An aspartate on a helix of the target, an acyl-CoA thioester hydrolase from Azospirillaceae, marked this site: it met two arginines and a phenylalanine of the starting 68-residue minibinder. All structures and binding outcomes here were computed, and none was measured.

Target: MRGGMTTIDLNLLRDPARFRHWVQDHVRFGDLDPLGHANNNAINIIMENGRVALLDRMEIRPLVPGGLMVIKTTRTEFNAEVHRPARLDIGVGIGTVGTSSFSILAGLFVNGTNAATHEAWMVLIDRQSRRPMPLPPEARAILADNIIL

Starting binder: QFRRFRILASVEASGRRYYLARDDRGNYHVFVEDADGYLRRVDFDQAELASVEKRNIDEAFAEAIRRQ

Folding the sequences together gives this model.
């Protein structure tokens, strides 16, 4: 098997109609750089909030009690500056579902305008051995049901 | 809201693993795993899948896949 992570075109995530699930957040004063825009680290933390919310809502963790979901890689494209104050809408969904891994896709929107797009690859690992372990079929079904590409 | 799934059968056909699942609303779903291990949903007729569950499920599911 020549398995590996599939690279998607993040521009596909600039359309809010791609997403069925949404998370709200806001820009904090401490998020701002000297130019008054949310810095790149703040944007990535906001994207993490979206990922965590999606996973919590899917309730995948109870299906894998001996496992941990860890990040393998992330990609973020920054498409517009984000100012304060701003109401942030984070669209979230699933991209690809592998044997031990899956991708989470996100788009950050301010008043309908895309400010950033994001892909994170997650791997299920055994809590004790720290080796990748297969996702149970029931968990994979939930993930696959929420593929947005 | 996120659907929950019970896996009713899994079979291998033409080098791919197929899963028959029933969701918490009673609807049937088929998922296929490609050679690279990536899982996707495949459309099947609901009445055909309901018939599969009422019989020898593994053999009936394999037959339904072959008719695709």

That aspartate, D145, paired with binder R3 and R41. Binder F5, I7, Y19 and F31 covered its helix, while F2 reached from a loop into a pocket of target H21, L54, R57, M58 and N146. The binder's fourth strand ran alongside target T96 to G98.

In the first step, F5M+E33A+R41K gave much weaker predicted binding than the start. Binder F5 had covered target A141, I142 and D145, and E33 had paired with target R140. No reliable pose emerged; losing both ring and acid may have hurt, though no replacement was isolated.

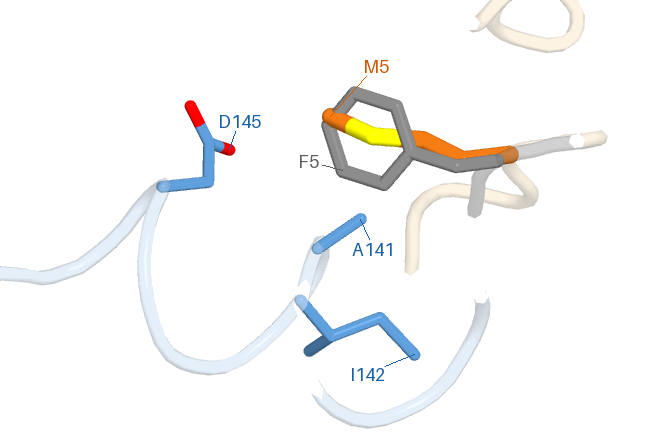
F5M overlaid on the earlier pose, with the old side chain gray, the new orange, and target A141, I142 and D145 blue. Throughout, dashed lines are the polar contacts of just the one model drawn; the text counts only contacts that most of the models share.

The model suggested that R3Y+G37H+Y38M+L39W left affinity lower. The tyrosine gave up the salt bridge to target D145, and the histidine lost a backbone hydrogen bond to target R140. Binder W39 reached target P137 while Y19 lost it, perhaps a sign of crowding.

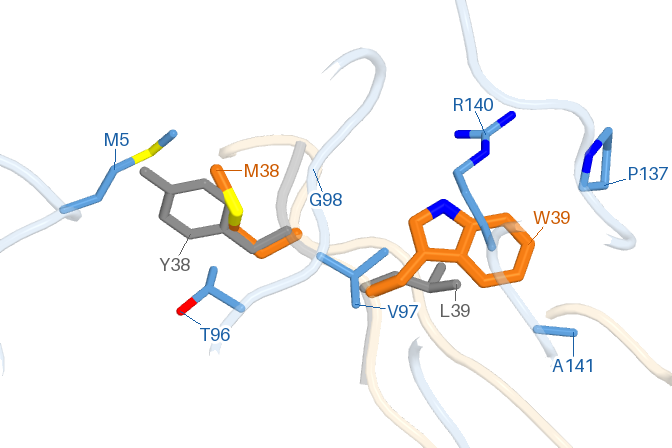
Y38M+L39W beside target T96, V97, P137 and R140.

With F2M+F31Y+D36M+Y38T in the binder, computed affinity fell sharply. The set removed rings from the pocket and from target T96 and G98, and added a hydroxyl where binder F31 had faced the nonpolar target A141 and A144. The new pose was too uncertain to interpret.

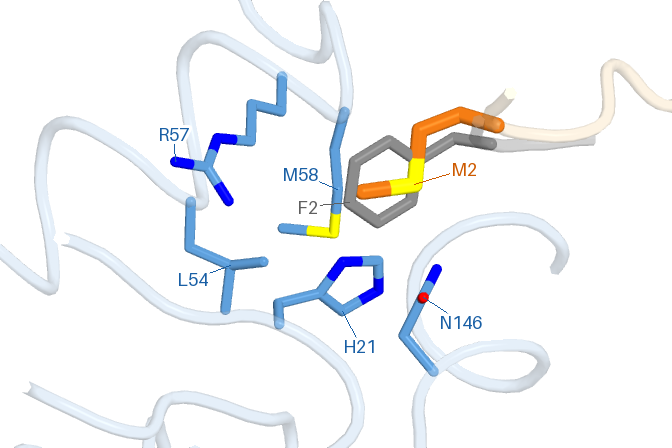
F2M among target H21, L54, R57, M58 and N146.

When F2W was introduced alone, predicted binding was greatly weakened. The binder could no longer be placed with confidence, suggesting that the larger indole did not fit where phenylalanine had rested against target L54 and M58.

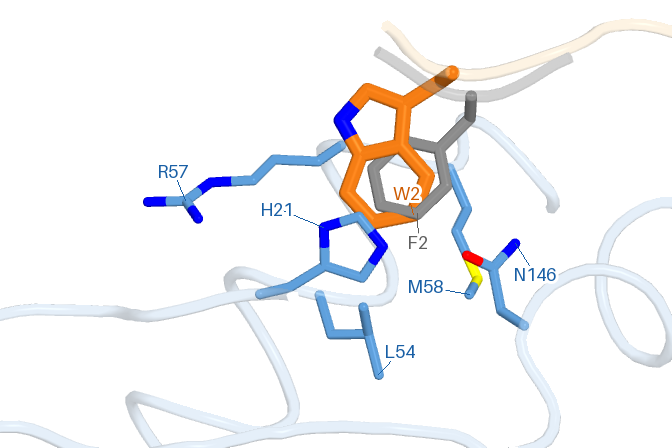
F2W among target H21, L54, R57, M58 and N146.

Taking on L39M brought an improvement in modelled binding. Like leucine, methionine on this fourth strand touched target V97, R140 and A144 and kept the backbone hydrogen bond to V97. Unchanged contacts left the gain unexplained, though a flexible, unbranched chain may have settled more easily. This became the working design.

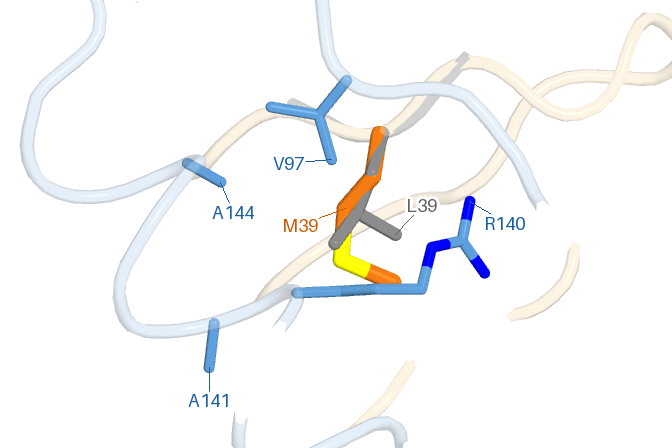
L39M beside target V97, R140, A141 and A144.

F2W+F5K+I7F+M39W appeared highly detrimental to predicted binding. No dependable pose remained. F2W alone had already been costly, and the lysine added a charge where binder F5 had covered the hydrophobic target A141 and I142.

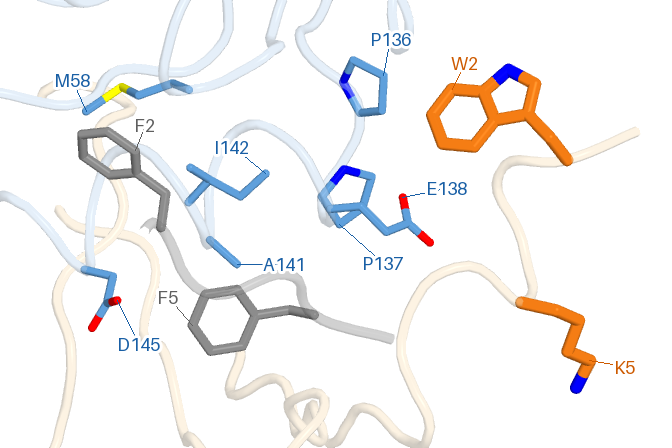
F2W+F5K overlaid on the earlier pose, near target M58, A141, I142 and D145.

The Q1M variant was expected to bind on par with the working design. Neither side chain at the binder's N-terminus held a steady target contact, and glutamine stayed.

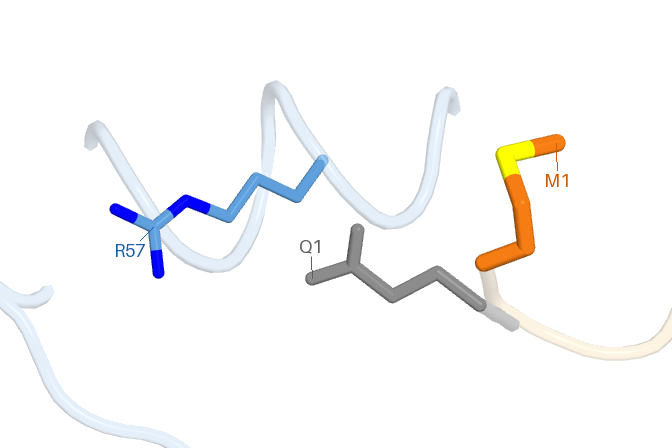
Q1M with target R57.

The model suggested that A9V+Y38D+M39F+D58E left affinity about where it was. Binder F39 kept methionine's contacts and added target A141, while D38 exchanged target T96 and G98 for G3. A gain and a loss may have cancelled; the other two positions lay off the interface. The set was not kept.

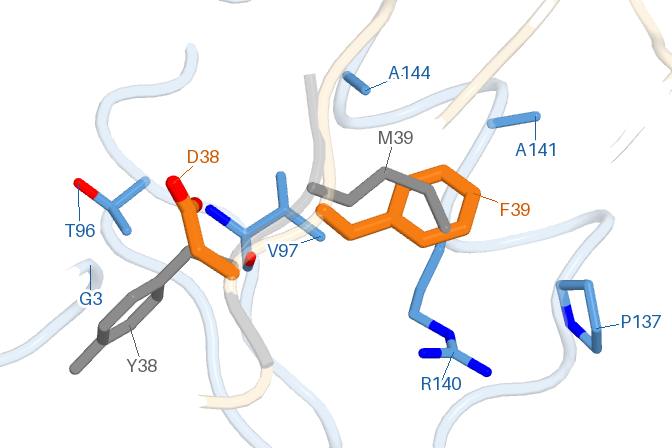
M39F+Y38D near target G3, T96, V97 and A141.

With A9V+D24Q+Y38I in the binder, predicted affinity rose, and all three were carried forward. Only the isoleucine touched the target, keeping T96 but giving up G98. A beta-branched residue suits a strand, which may have helped, but this step did not separate the three.

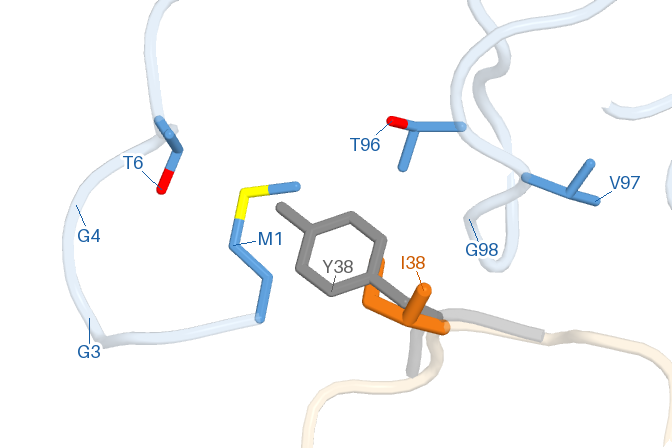
Y38I beside target T96, V97 and G98.

When F2Y+F5Y+D36R+R40D entered the working design, computed binding was severely weakened. There was no trustworthy pose to inspect. Both phenylalanines had lain against largely nonpolar surfaces, where burying a hydroxyl could be costly, although the two charge reversals may also have mattered.

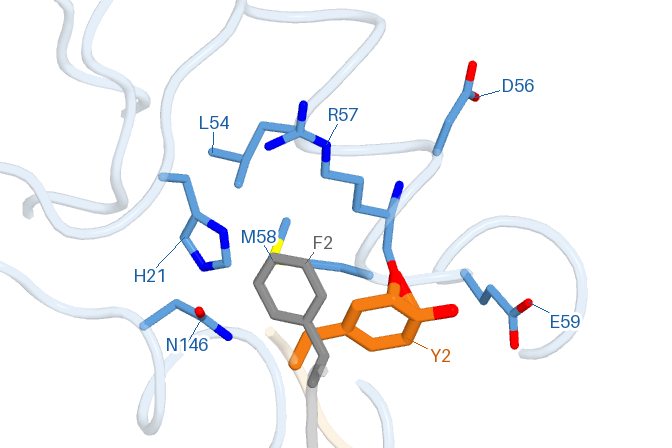
F2Y among target H21, L54, R57, M58 and N146.

Taking on R16N+V32A+A47V+D58E improved predicted binding, and all four stayed. None of these binder positions steadily touched the target before or after. Elsewhere, binder G37 lost its hydrogen bond to target R140, and M39 and R41 lost packing against target V97 and D145 respectively, so the contacts did not explain the gain.

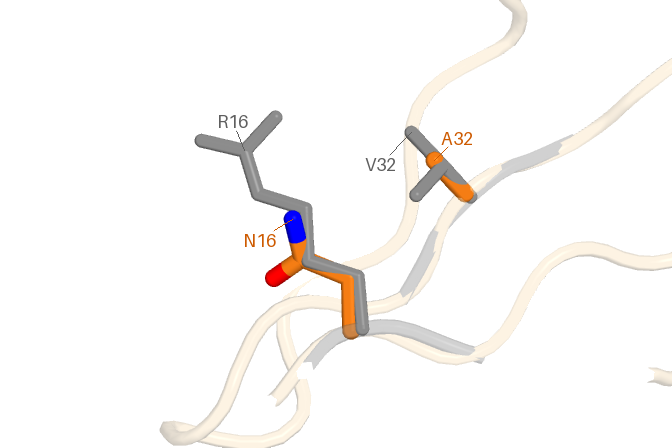
R16N+V32A, with no target residue close enough to draw.

F2S appeared very damaging to modelled binding. Where phenylalanine had touched the whole pocket, serine reached only target M58. Together with F2W, this single replacement suggested a pocket that needed filling but had little room to spare.

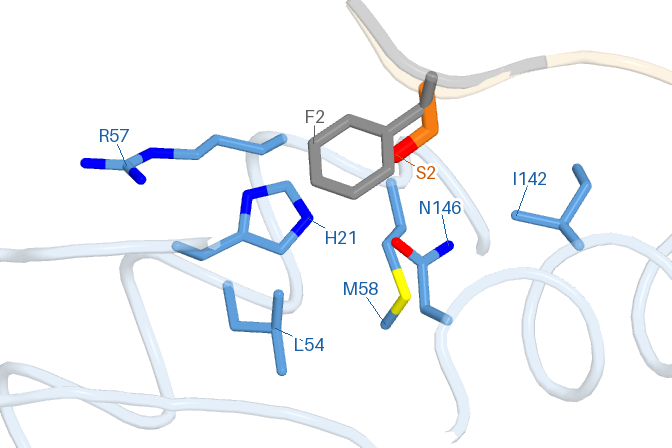
F2S among target H21, L54, R57, M58 and N146.

The N16A+Q24N+V52I+E58D variant was expected to bind more weakly than the working design. All four lay off the interface, and binder M39 actually regained packing against target V97 and A144. The cause may have lain within the binder's own fold, since the contacts offered none.

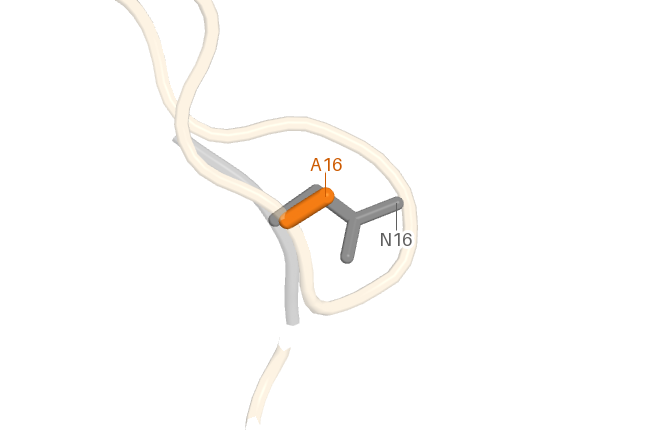
N16A, with no target residue close enough to draw.

The model suggested that R25E left affinity higher, and it joined the working design. This binder loop position made no lasting target contact with either charge, but G37 recovered its backbone hydrogen bond to target R140. The effect was presumably indirect, through overall charge or a small shift in pose.

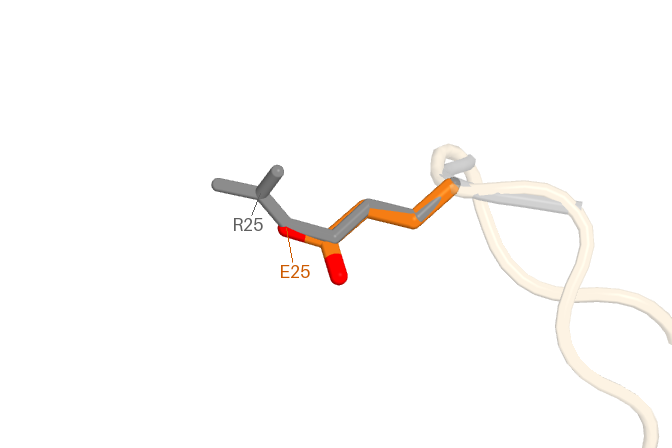
R25E, with no target residue close enough to draw.

With M39V in the binder, predicted affinity fell steeply. Valine kept the backbone bond to target V97 and touched both V97 and R140, yet binder G37 lost its bond to that arginine. An earlier improvement had survived the same loss, so valine's shorter reach, compared with leucine or methionine, may have mattered more.

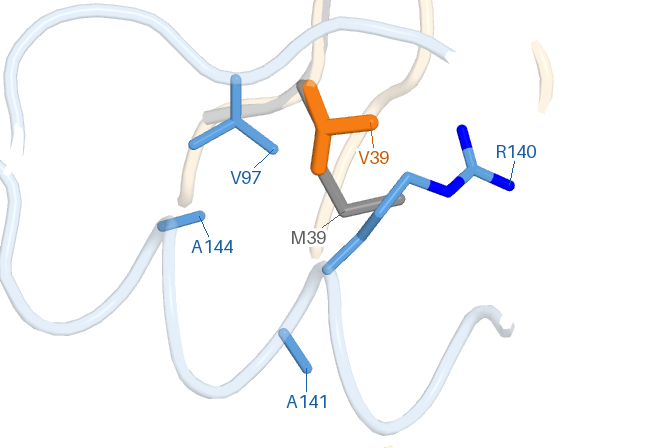
M39V beside target V97, R140, A141 and A144.

When R4Y+R6M+I7V was introduced, modelled binding was weakened. Binder R4 had by then been bonding to the backbone of target R57 and pairing with target E59; tyrosine traded both for packing on target I142. Binder V7 gained a backbone hydrogen bond to target E138, while G37 lost its bond to target R140. The lost polar contacts plausibly outweighed the gains.

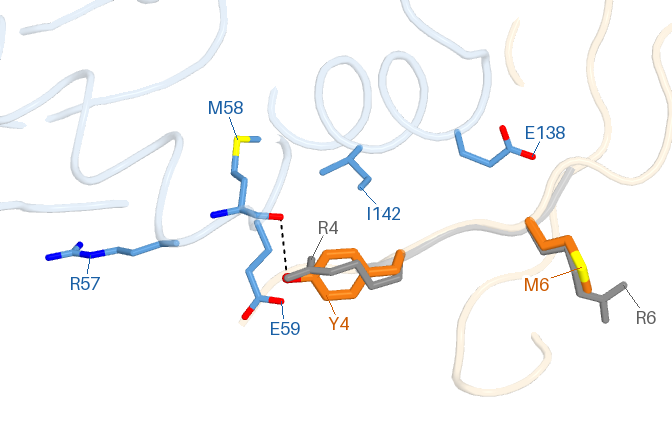
R4Y+R6M near target R57, E59, E138 and I142.

Taking on F2E+R3V+F31W caused a large loss of predicted binding. No convincing pose was found. The set put an acid at the pocket position, removed a partner of target D145 and enlarged the ring facing target A141 and A144, any of which could have hurt.

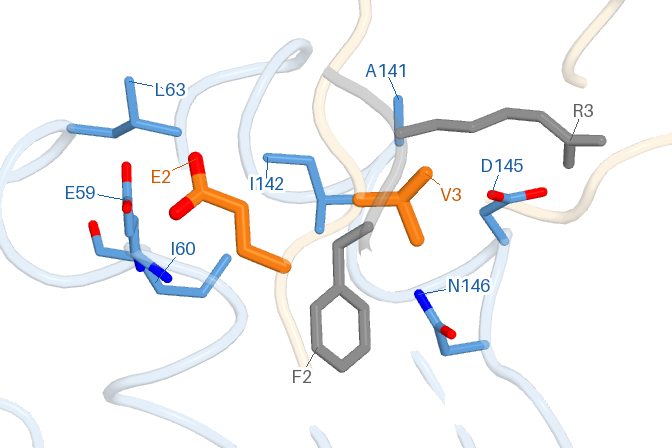
F2E+R3V overlaid on the earlier pose, near target E59, I142, D145 and N146.

R3F+R4N+F31N appeared strongly detrimental to computed binding. The pose became uncertain even with binder F2 intact, perhaps because the arginines serving target D145 and E59 were gone along with the ring covering target A141 and A144.

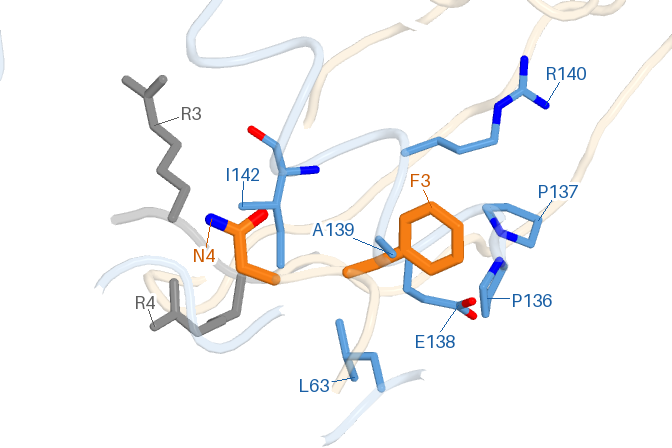
R3F+R4N overlaid on the earlier pose, near target P137, E138, R140 and I142.

The best design overall was the one reached with R25E. It carried A9V+R16N+D24Q+R25E+V32A+Y38I+L39M+A47V+D58E, had a confidently modelled interface, and was predicted to bind far better than the start.

Final binder: QFRRFRILVSVEASGNRYYLARDQEGNYHVFAEDADGIMRRVDFDQVELASVEKRNIEEAFAEAIRRQ

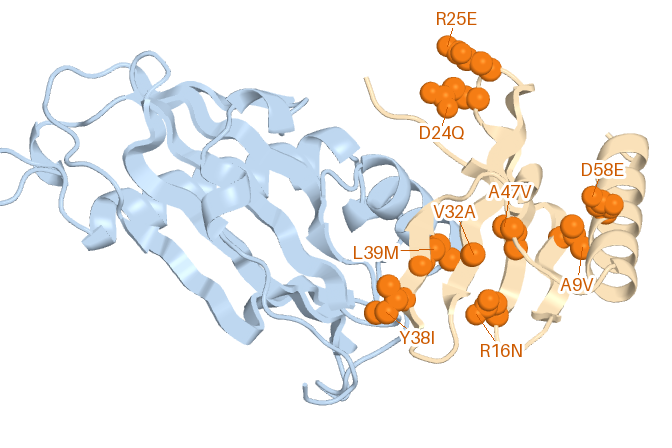
The final complex, with the target pale blue, the binder pale orange and side chains that differ from the start as orange spheres.

For this target, the predictions favored phenylalanine at binder position 2, in the pocket around target L54 and M58. They also favored keeping binder F5, I7, Y19 and F31 over the target helix from P137 to D145, bordered by salt bridges: binder R3 and R41 to target D145, R4 to target E59, and E33 to target R140. The evidence for those was looser, since they changed only in groups and Y19 never changed.

On the binder's fourth strand, the preferred arrangement was G37 and M39 making backbone bonds to target T99 and V97, with a long, flexible hydrophobic side chain at 39 and isoleucine at 38 against target T96. Replacements away from the interface, such as R25E, also raised predicted affinity. The clearest things to avoid were tryptophan or serine at binder position 2 and valine at 39, followed by sets that stripped the interface arginines or made its phenylalanines more polar.